The starting design was a 72-residue minibinder that laid three helices against a DUF1273 domain-containing protein from Oscillospiraceae. All structures and binding effects described here were computed estimates, which experiments would need to confirm.

Target sequence: MRTKTCFFIGHRDAPDVLCPLLSDAVERHIIEYGVTEFIVGHYGRFDAMAASAVRKAKERHPEVTLTLLIPYYPPTCDTSDYDCTYYPEGMENVPRPFAIVKANEHMIRHCSFLICYSCDYIGNTRRLVEYAKSCEKRGNLKVENLADLNAVYF

Starting binder sequence: QEPEDEEEFDELFEEFGMDLYEAYLLYEEAMNGDESGSSPISQMSEETREELMQFFRESMEENRRAAAAAQQ

Here is the predicted structure of the unmutated complex.
């Protein structure tokens, strides 16, 4: 059985009303899918909300870990707030302007689950989610886009 | 996660006549040996292409140094 890992991709300006949806999605992935490791970036509001949701869930689920994805060194945040860090192999050969996109593509290929938020924006988030959906179609990833849920509270 | 500096990197590459996504395609072409004639990069002068490739190489060398330092 392969390790159950979950990654997050969403807009850096994602609205705070997503917080309850993120909390519910994290809990579902722990309870129903057996996820034990959540991996998150450190860029923008969606990543911050996702990290917060996982930290709260860890209080109820001591087996769960929160890992920081590092696209390039040095990290721009204090890594002591995370259980582990993860630097994908080969990222040193990626120019810095492209590091986050390449690290996200790597996670899409290597994680079991993706929780995302994409509302048809033009940009790297839309392209990454479309890439993730093609991986899901091949059976390598299960994607949950919070924009597909019927309730986004304001 | 979304790059915070996407618009600023667009400005960085604007002097080369491209946006960030076109620059990403140039990088991918160089790393994979892609010779598609339909990409925006195929219409660039050889001099401009070499300047961008040199920028990418320097960025990667800096990344290699930073990664090596972090692993010590």
């Amino acid at each position: 059985m392969r390790t159950k890992t979950c990654f997050f991709i969403g807009h850096r300006d994602a609205p705070d009303v997503l917080c309850p949806l993120l909390s519910d999605a994290v809990e579902r992935h722990i309870i129903e899918y057996g996820v034990t490791e959540f991996i998150v970036g450190h860029y923008g509001r969606f990543d911050a909300m996702a990290a917060s949701a996982v930290r709260k869930a860890k209080e109820r689920h001591p087996e769960v870990t929160l890992t920081l994805l590092i696209p390039y060194y040095p990290p721009t945040c204090d890594t002591s707030d995370y259980d582990c860090t993860y630097y994908p192999e080969g990222m040193e050969n990626v120019p810095r302007p492209f590091a986050i996109v390449k690290a996200n593509e790597h996670m899409i290929r290597h994680c079991s689950f993706l929780i995302c938020y994409s509302c048809d924006y033009i940009g790297n988030t839309r392209r990454l989610v479309e890439y993730a959906k093609s991986c899901e179609k091949r059976g390598n990833l299960k994607v949950e886009n919070l924009a597909d849920l019927n309730a986004v509270y304001f | 996660q979304e790059p915070e500096d996407e618009e600023e990197f667009d400005e960085l590459f604007e002097e080369f006549g491209m946006d960030l996504y076109e620059a990403y395609l140039l990088y991918e072409e160089a790393m994979n040996g892609d010779e598609s004639g339909s990409s925006p990069i195929s219409q660039m002068s050889e001099e401009t292409r070499e300047e961008l490739m040199q920028f990418f190489r320097e960025s990667m060398e800096e990344n290699r140094r930073a990664a090596a330092a972090a692993q010590q």

Binder residues Phe9, Phe13, Leu20, Tyr24, Tyr27 and Phe56 gathered around a hydrophobic patch formed by the target's Pro95, Pro97 and Phe98. The second helix also reached target Lys102, Glu105 and Arg127, while the third followed the target loop containing Glu92 and Asn93.

The first candidate combined Glu2→Gln, Ala66→Ile and Ala67→Thr. Glu2 had touched target His11 and hydrogen-bonded to the Arg12 backbone, while the alanines had rested on target Tyr73 and Tyr87, respectively. It was predicted to bind more strongly than the start and became the working design. The pose shifted: Gln2 made no lasting contact, Ile66 met target Arg96, and Thr67 met Glu92. Binder Asn63 gained a hydrogen bond to the target's Met91 backbone, suggesting a better-seated third helix.

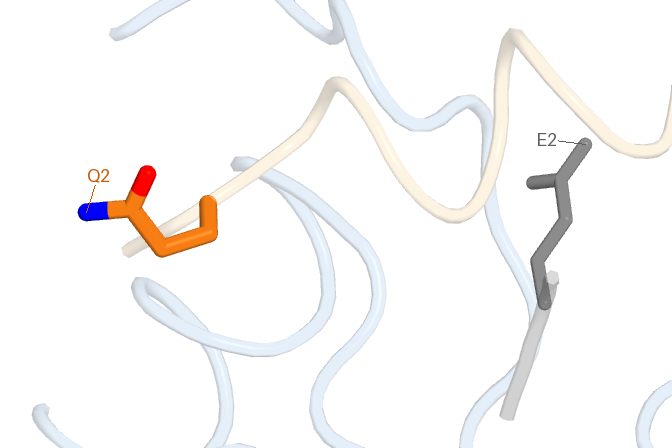
Glu2→Gln, with the old binder overlaid on the new pose and no target residue near enough to draw; close-ups show old side chains in gray, new ones in orange and target residues in blue. Here and below, any dashes link polar atoms that lie close in one sampled model; only those that persist from model to model count as bonds in the text.

Next came Phe9→Leu, Leu12→Phe and Thr67→Val. Phe9 had touched target Tyr72, Arg96 and Pro97, Leu12 had touched Pro97, and Thr67 had touched Glu92. The prediction was a loss in affinity. Leu9 kept only target Pro97 and Phe12 had no steady partner, although Val67 added Tyr73 and Tyr87. Thinner packing by the first helix may have outweighed that addition.

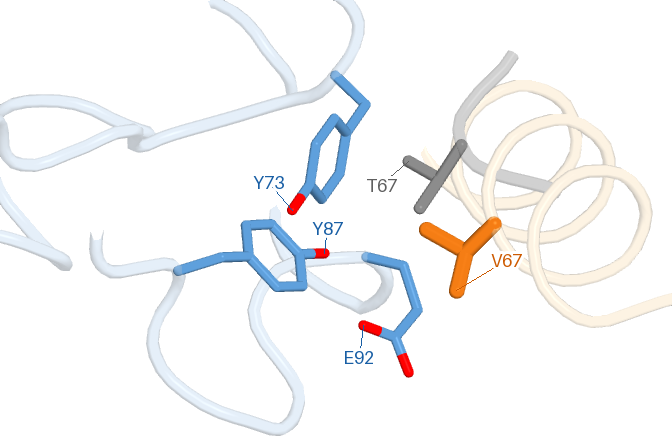
Thr67→Val beside target Tyr73, Tyr87 and Glu92.

Ala23→Gly and Ile66→Val shortened side chains that had lain against target Phe98 and Arg96, respectively. Predicted affinity went down. Gly23 only grazed target Phe98, Val66 moved to Tyr73, and binder Asn63 lost its bond to target Met91. Glycine removes packing surface and tends to destabilize helices, so either effect could have contributed.

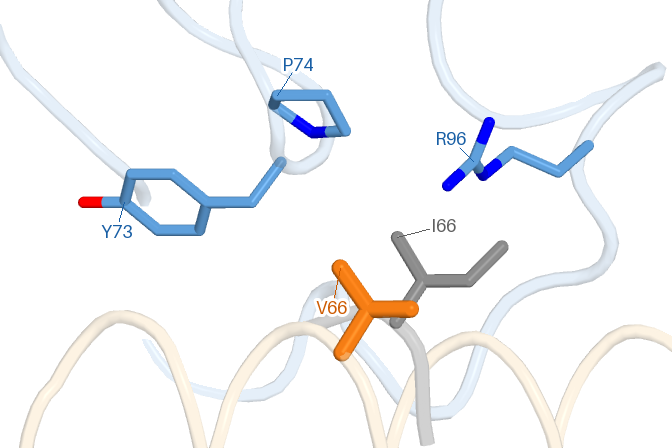
Ile66→Val with target Tyr73, Pro74 and Arg96.

Leu12→Ile and Phe13→Tyr altered first-helix residues that had contacted target Pro97 and Phe98, respectively. These swaps made for a much worse binder in the model. Ile12 touched both target residues, but Tyr13 held neither. The added hydroxyl may have suited this hydrophobic setting poorly, and β-branched isoleucine is less comfortable in a helix than leucine.

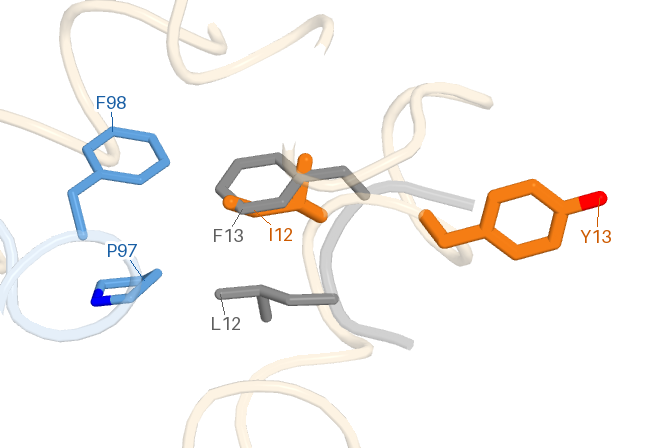
Leu12→Ile and Phe13→Tyr near target Pro97 and Phe98, with the old binder overlaid on the new pose.

Gln1→Arg changed a residue by now without steady contacts, and Glu6→Asp changed one lying on target Tyr43. Computed affinity turned out about the same, and the swaps were not kept. Arg1 remained free, while Asp6 formed a salt bridge with target Arg12, apparently trading one peripheral contact for another of similar worth.

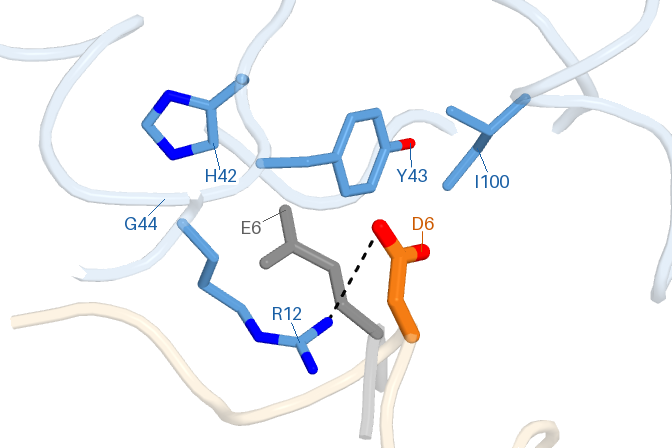
Glu6→Asp near target Arg12, His42 and Tyr43.

Another candidate carried Gln1→Ile, Tyr21→Phe, Asn63→Glu and Arg64→Glu. Gln1 had been free, and Tyr21 had touched target Val101 and Arg127. Asn63 had hydrogen-bonded to target Arg96 and the Met91 and Val94 backbones, while Arg64 had lain on Glu92 and bonded to Asn93. This binder was predicted to bind far more weakly than the working design. No reliable pose emerged, but placing two carboxylates near target Glu92 plausibly caused repulsion and disrupted the hydrogen bonds.

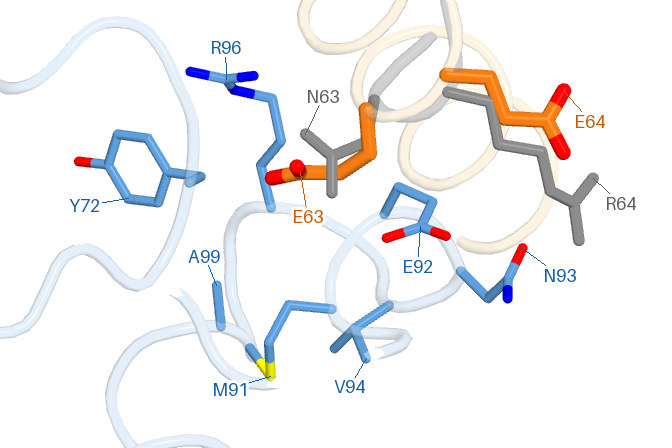
Asn63→Glu and Arg64→Glu, overlaid on the earlier pose beside target Met91, Glu92, Asn93 and Arg96.

Asp19→Asn, Leu20→Ser and Glu28→Gln were tried together. Asp19 and Glu28 had formed salt bridges with target Arg127 and Lys102, respectively, and Leu20 had covered Pro97 and Phe98. The model gave a loss in affinity. Both bridges disappeared, and Ser20 scarcely reached target Phe98. Charge pairing and hydrophobic packing went at once, so their shares could not be separated.

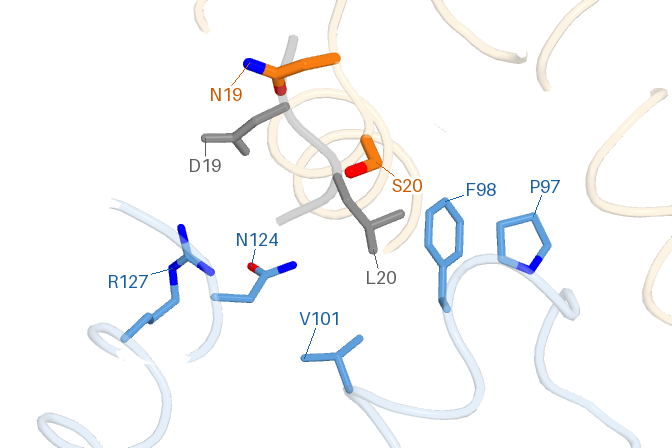
Leu20→Ser and Asp19→Asn near target Pro97, Phe98 and Arg127.

In the candidate with Gln1→Lys, Phe9→Met and Tyr24→Asp, the free terminal residue changed along with two aromatics. Phe9 had touched target Tyr72, Arg96 and Pro97; Tyr24 had spanned Phe98, Val101 and Lys102 and hydrogen-bonded to Glu105. Predicted affinity fell sharply. Lys1 stayed free, and Met9 moved to target Ile100. Asp24 kept target Phe98 and paired with Lys102, but a salt bridge was probably a poor substitute for the broad ring and its hydroxyl.

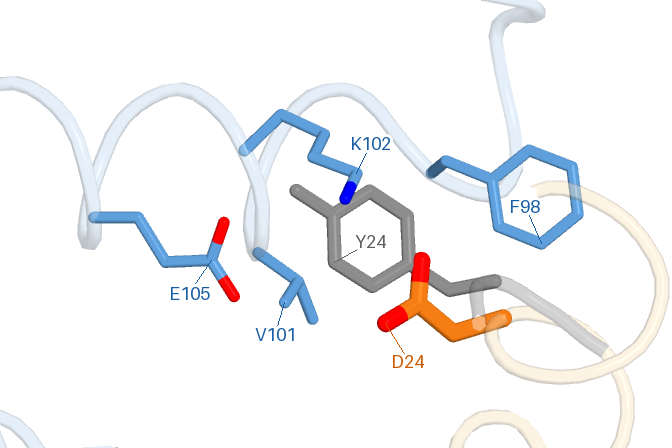
Tyr24→Asp among target Phe98, Val101, Lys102 and Glu105.

Phe13→Trp, Leu20→Gln and Glu22→Phe followed. Phe13 had touched target Phe98, Leu20 had touched Pro97 and Phe98, and Glu22 had brushed Arg127. The result was a worse predicted binder. Trp13 reached both target Pro97 and Phe98, Gln20 hydrogen-bonded to the Pro97 backbone, and Phe22 found no partner. As with serine, a polar residue at binder position 20 seemed unable to replace leucine's packing.

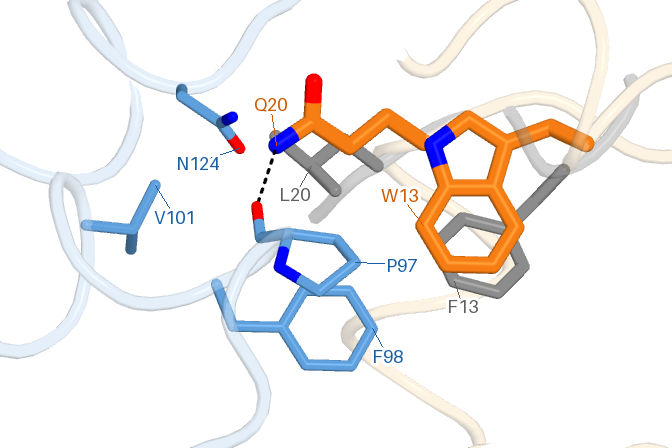
Leu20→Gln and Phe13→Trp beside target Pro97 and Phe98.

The next candidate joined Glu7→Lys, Tyr21→Lys, Ser59→Thr and Arg64→Glu. Glu7 had no regular partner, Tyr21 had touched target Val101 and Arg127, Ser59 had touched Pro95, and Arg64 had engaged Glu92 and Asn93. Computed affinity proved far lower. The pose was too uncertain to assign contacts, though like charges may have met twice: binder Lys21 near target Arg127, and binder Glu64 near target Glu92.

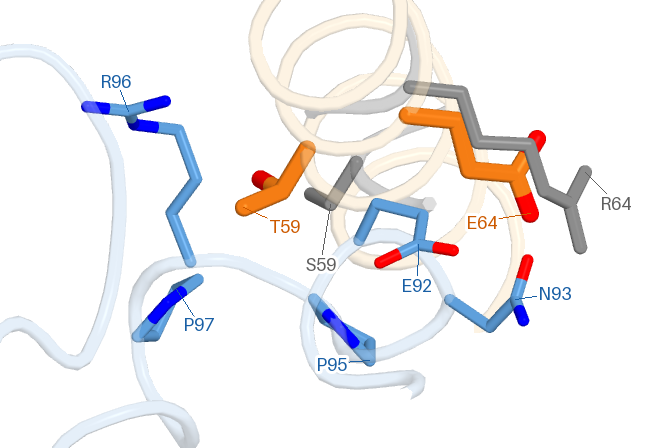
Ser59→Thr and Arg64→Glu, overlaid on the earlier pose near target Glu92, Asn93 and Pro95.

Glu6→Tyr, Glu7→Gln, Leu12→Val and Tyr24→Val came as a set. Glu6 had touched target Tyr43, Glu7 nothing steadily, Leu12 target Pro97, and Tyr24 the surface from Phe98 to Glu105. This candidate was expected to bind more weakly than the working design. Tyr6 packed widely around target His42, Tyr43 and Tyr72, and Gln7's backbone bonded to Tyr72. However, Val12 lost contact and Val24 retained only target Phe98, suggesting that new contacts at the edge could not repay central losses.

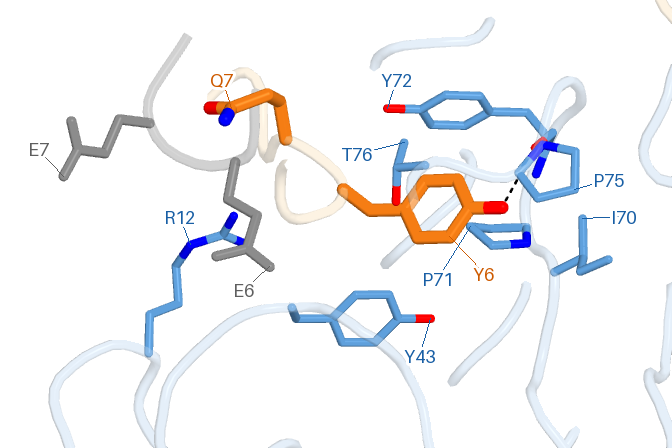
Glu6→Tyr and Glu7→Gln near target Tyr43, Pro71 and Tyr72, with the old binder overlaid on the new pose.

Asn63→Asp, Arg64→Gln and Thr67→Gly changed three third-helix residues that had all touched target Glu92, the first two also hydrogen-bonding to its loop. A large loss in affinity was predicted. No dependable pose was found. Aspartate matches asparagine in size but lacks the amide that donates hydrogen bonds to backbone carbonyls, and glycine may also have loosened the helix.

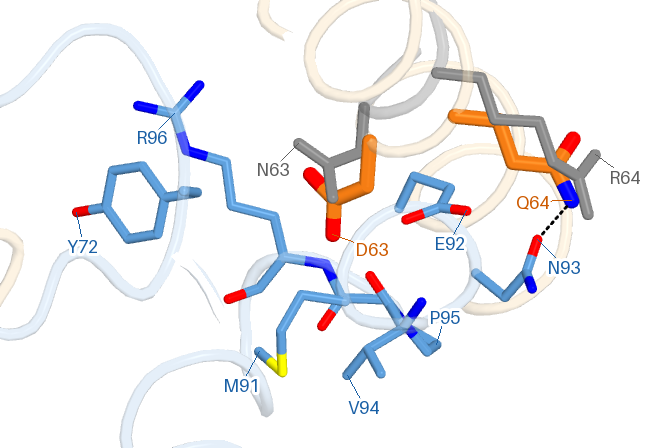
Asn63→Asp and Arg64→Gln beside target Met91, Glu92, Asn93 and Val94.

Ala30→Leu enlarged a residue without steady target contact, while Gln71→Arg lengthened one resting on target Tyr73. Predicted affinity went up, and this became the working design. Arg71 reached both target Tyr73 and Tyr87, whose rings suit a long, positively charged side chain. Leu30 stayed off the target, so any contribution was presumably indirect. Binder Asp5 also gained contact with target Pro97, and binder Phe9 with target Pro95.

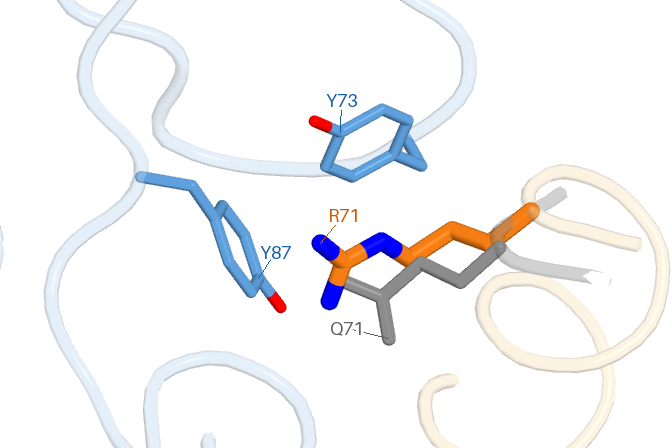
Gln71→Arg with target Tyr73 and Tyr87.

Leu20→Ala, Arg64→Leu and Arg71→Lys were then combined. Leu20 had touched target Phe98, Arg64 had engaged Glu92 and Asn93, and Arg71 had lain on Tyr73 and Tyr87. The swaps made for a far worse binder in the model. Lys71 kept both tyrosines, but Ala20 only skimmed target Phe98 and Asn124. Leu64 retained a backbone bond to target Glu92 while losing Asn93. Positions 20 and 64 were therefore the likelier causes.

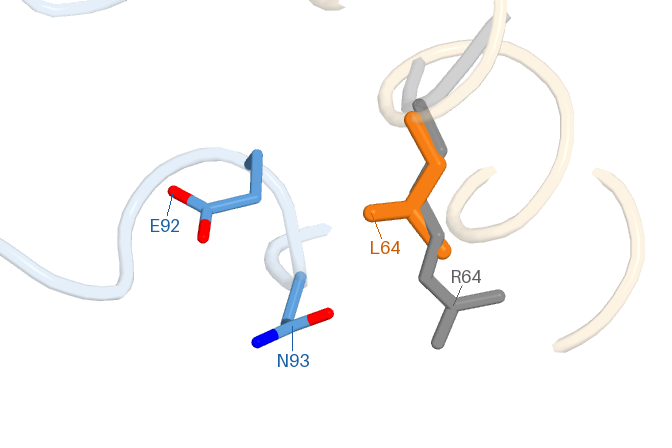
Arg64→Leu beside target Glu92 and Asn93.

Phe9→Thr and Arg64→His replaced the ring now covering target Pro95, Pro97 and Phe98 and the arginine at Glu92 and Asn93. Predicted affinity came out lower. Thr9 left the interface, whereas His64 preserved the hydrogen bonds to both target residues. Lost hydrophobic cover was a plausible cause, although histidine also gave up most of arginine's positive charge.

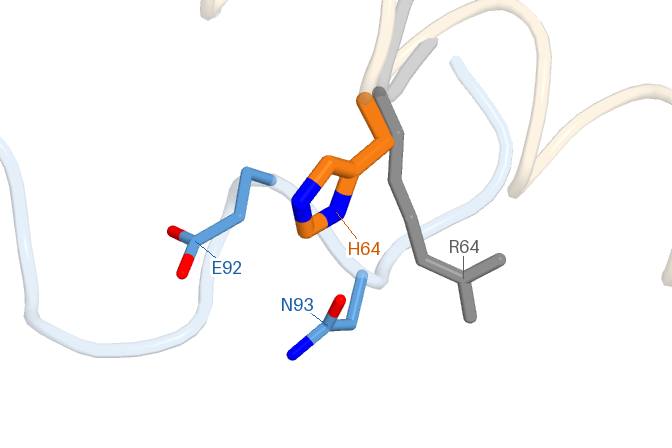
Arg64→His beside target Glu92 and Asn93.

A further candidate carried Asp5→Leu, Ala23→Met, Asp34→Ile and Met60→Ser. Asp5 had touched target Pro97, Ala23 had touched Phe98, and Met60 had touched Asn93 and Pro95; Asp34 had no steady partner. It was predicted to bind more strongly and became the working design. Leu5 settled on target Tyr72, Met23 stayed on Phe98, and Ser60 hydrogen-bonded to the Asn93 backbone, while Ile34 remained clear. Larger nonpolar groups on the rings and a hydroxyl at the loop could each have helped.

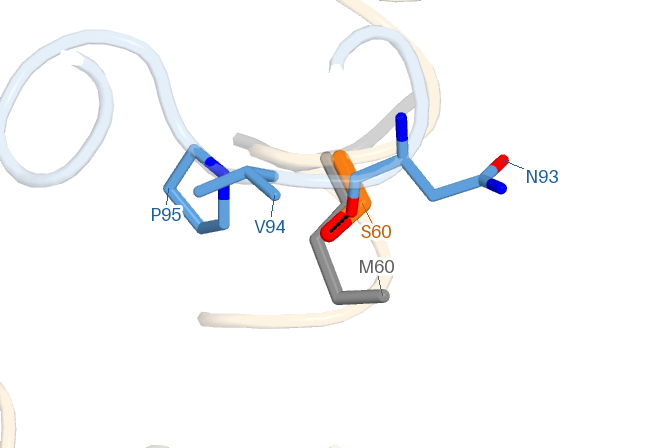
Met60→Ser near target Asn93, Val94 and Pro95.

Phe9→Leu returned alongside Ser59→Met. Phe9 had covered target Pro95, Pro97 and Phe98, and Ser59 had touched Pro95. The model showed essentially no change in affinity, so the working design stood. Leu9 kept only target Pro97, while Met59 reached both prolines. Methionine may have made up for the smaller leucine, or the ring may have been dispensable here.

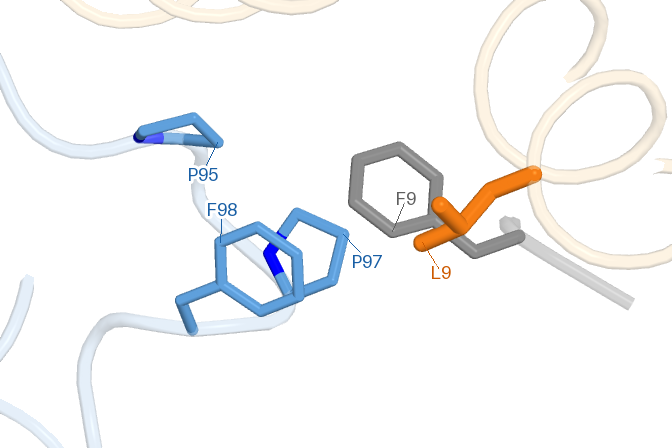
Phe9→Leu against target Pro95, Pro97 and Phe98.

Glu22→Ala, Phe56→Leu, Ile66→Ala and Ala70→Asn were evaluated together. Glu22 had by now formed a salt bridge with target Arg127, Phe56 had touched Phe98, Ile66 had touched Arg96, and Ala70 had touched Tyr73 and Pro74. Predicted affinity dropped steeply. The bridge vanished and Ala66 left target Arg96, although Leu56 touched Pro95 and Phe98, and Asn70 kept alanine's partners. Several losses probably added up.

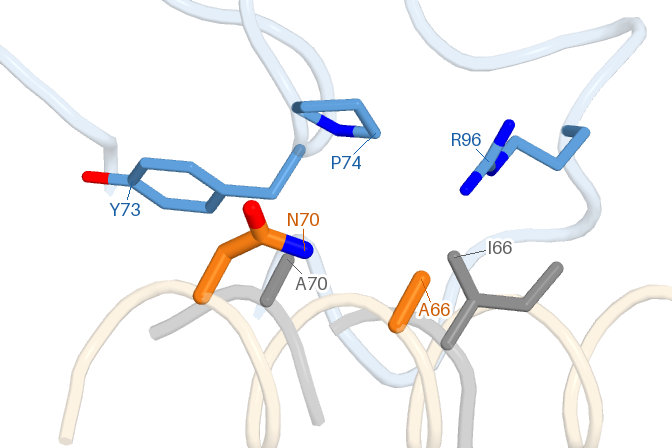
Ala70→Asn and Ile66→Ala near target Tyr73, Pro74 and Arg96.

The best design overall carried Glu2→Gln, Asp5→Leu, Ala23→Met, Ala30→Leu, Asp34→Ile, Met60→Ser, Ala66→Ile, Ala67→Thr and Gln71→Arg. It was predicted to bind far better than the start, with a confidently modelled interface.

Final binder sequence: QQPELEEEFDELFEEFGMDLYEMYLLYEELMNGIESGSSPISQMSEETREELMQFFRESSEENRRITAAARQ

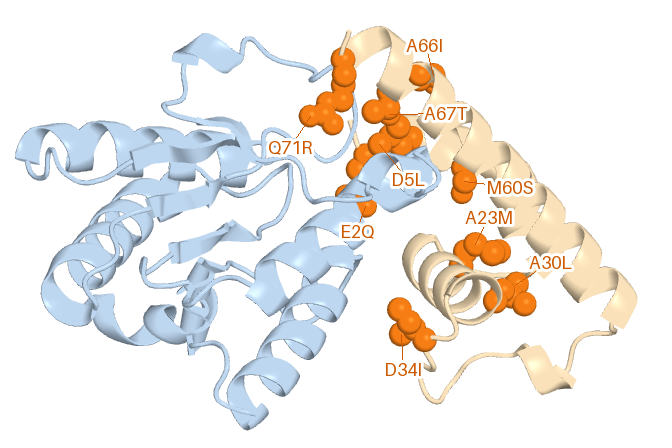
The final complex, with the target in pale blue, the binder in pale orange and side chains that differ from the start as orange spheres.

Because swaps always came in groups, preferences at individual positions remained inferences. The predictions favored hydrophobic cover over target Pro95, Pro97 and Phe98, supplied by binder Phe9, Leu20, Met23, Tyr27 and Phe56, with Tyr24 extending to target Glu105. The target's Met91–Arg96 stretch appeared to want hydrogen-bond donors, namely binder Ser60, Asn63 and positively charged Arg64, with Ile66 against target Arg96. At the edges, the favored arrangement put binder Asp19, Tyr21 and Glu22 at target Arg127, binder Glu28 at target Lys102, and binder Arg71 on target Tyr73 and Tyr87. The predictions argued against small or polar residues at binder positions 9 and 20, against losing the ring at 24, and against acids at 63 or 64, next to the target's Glu92.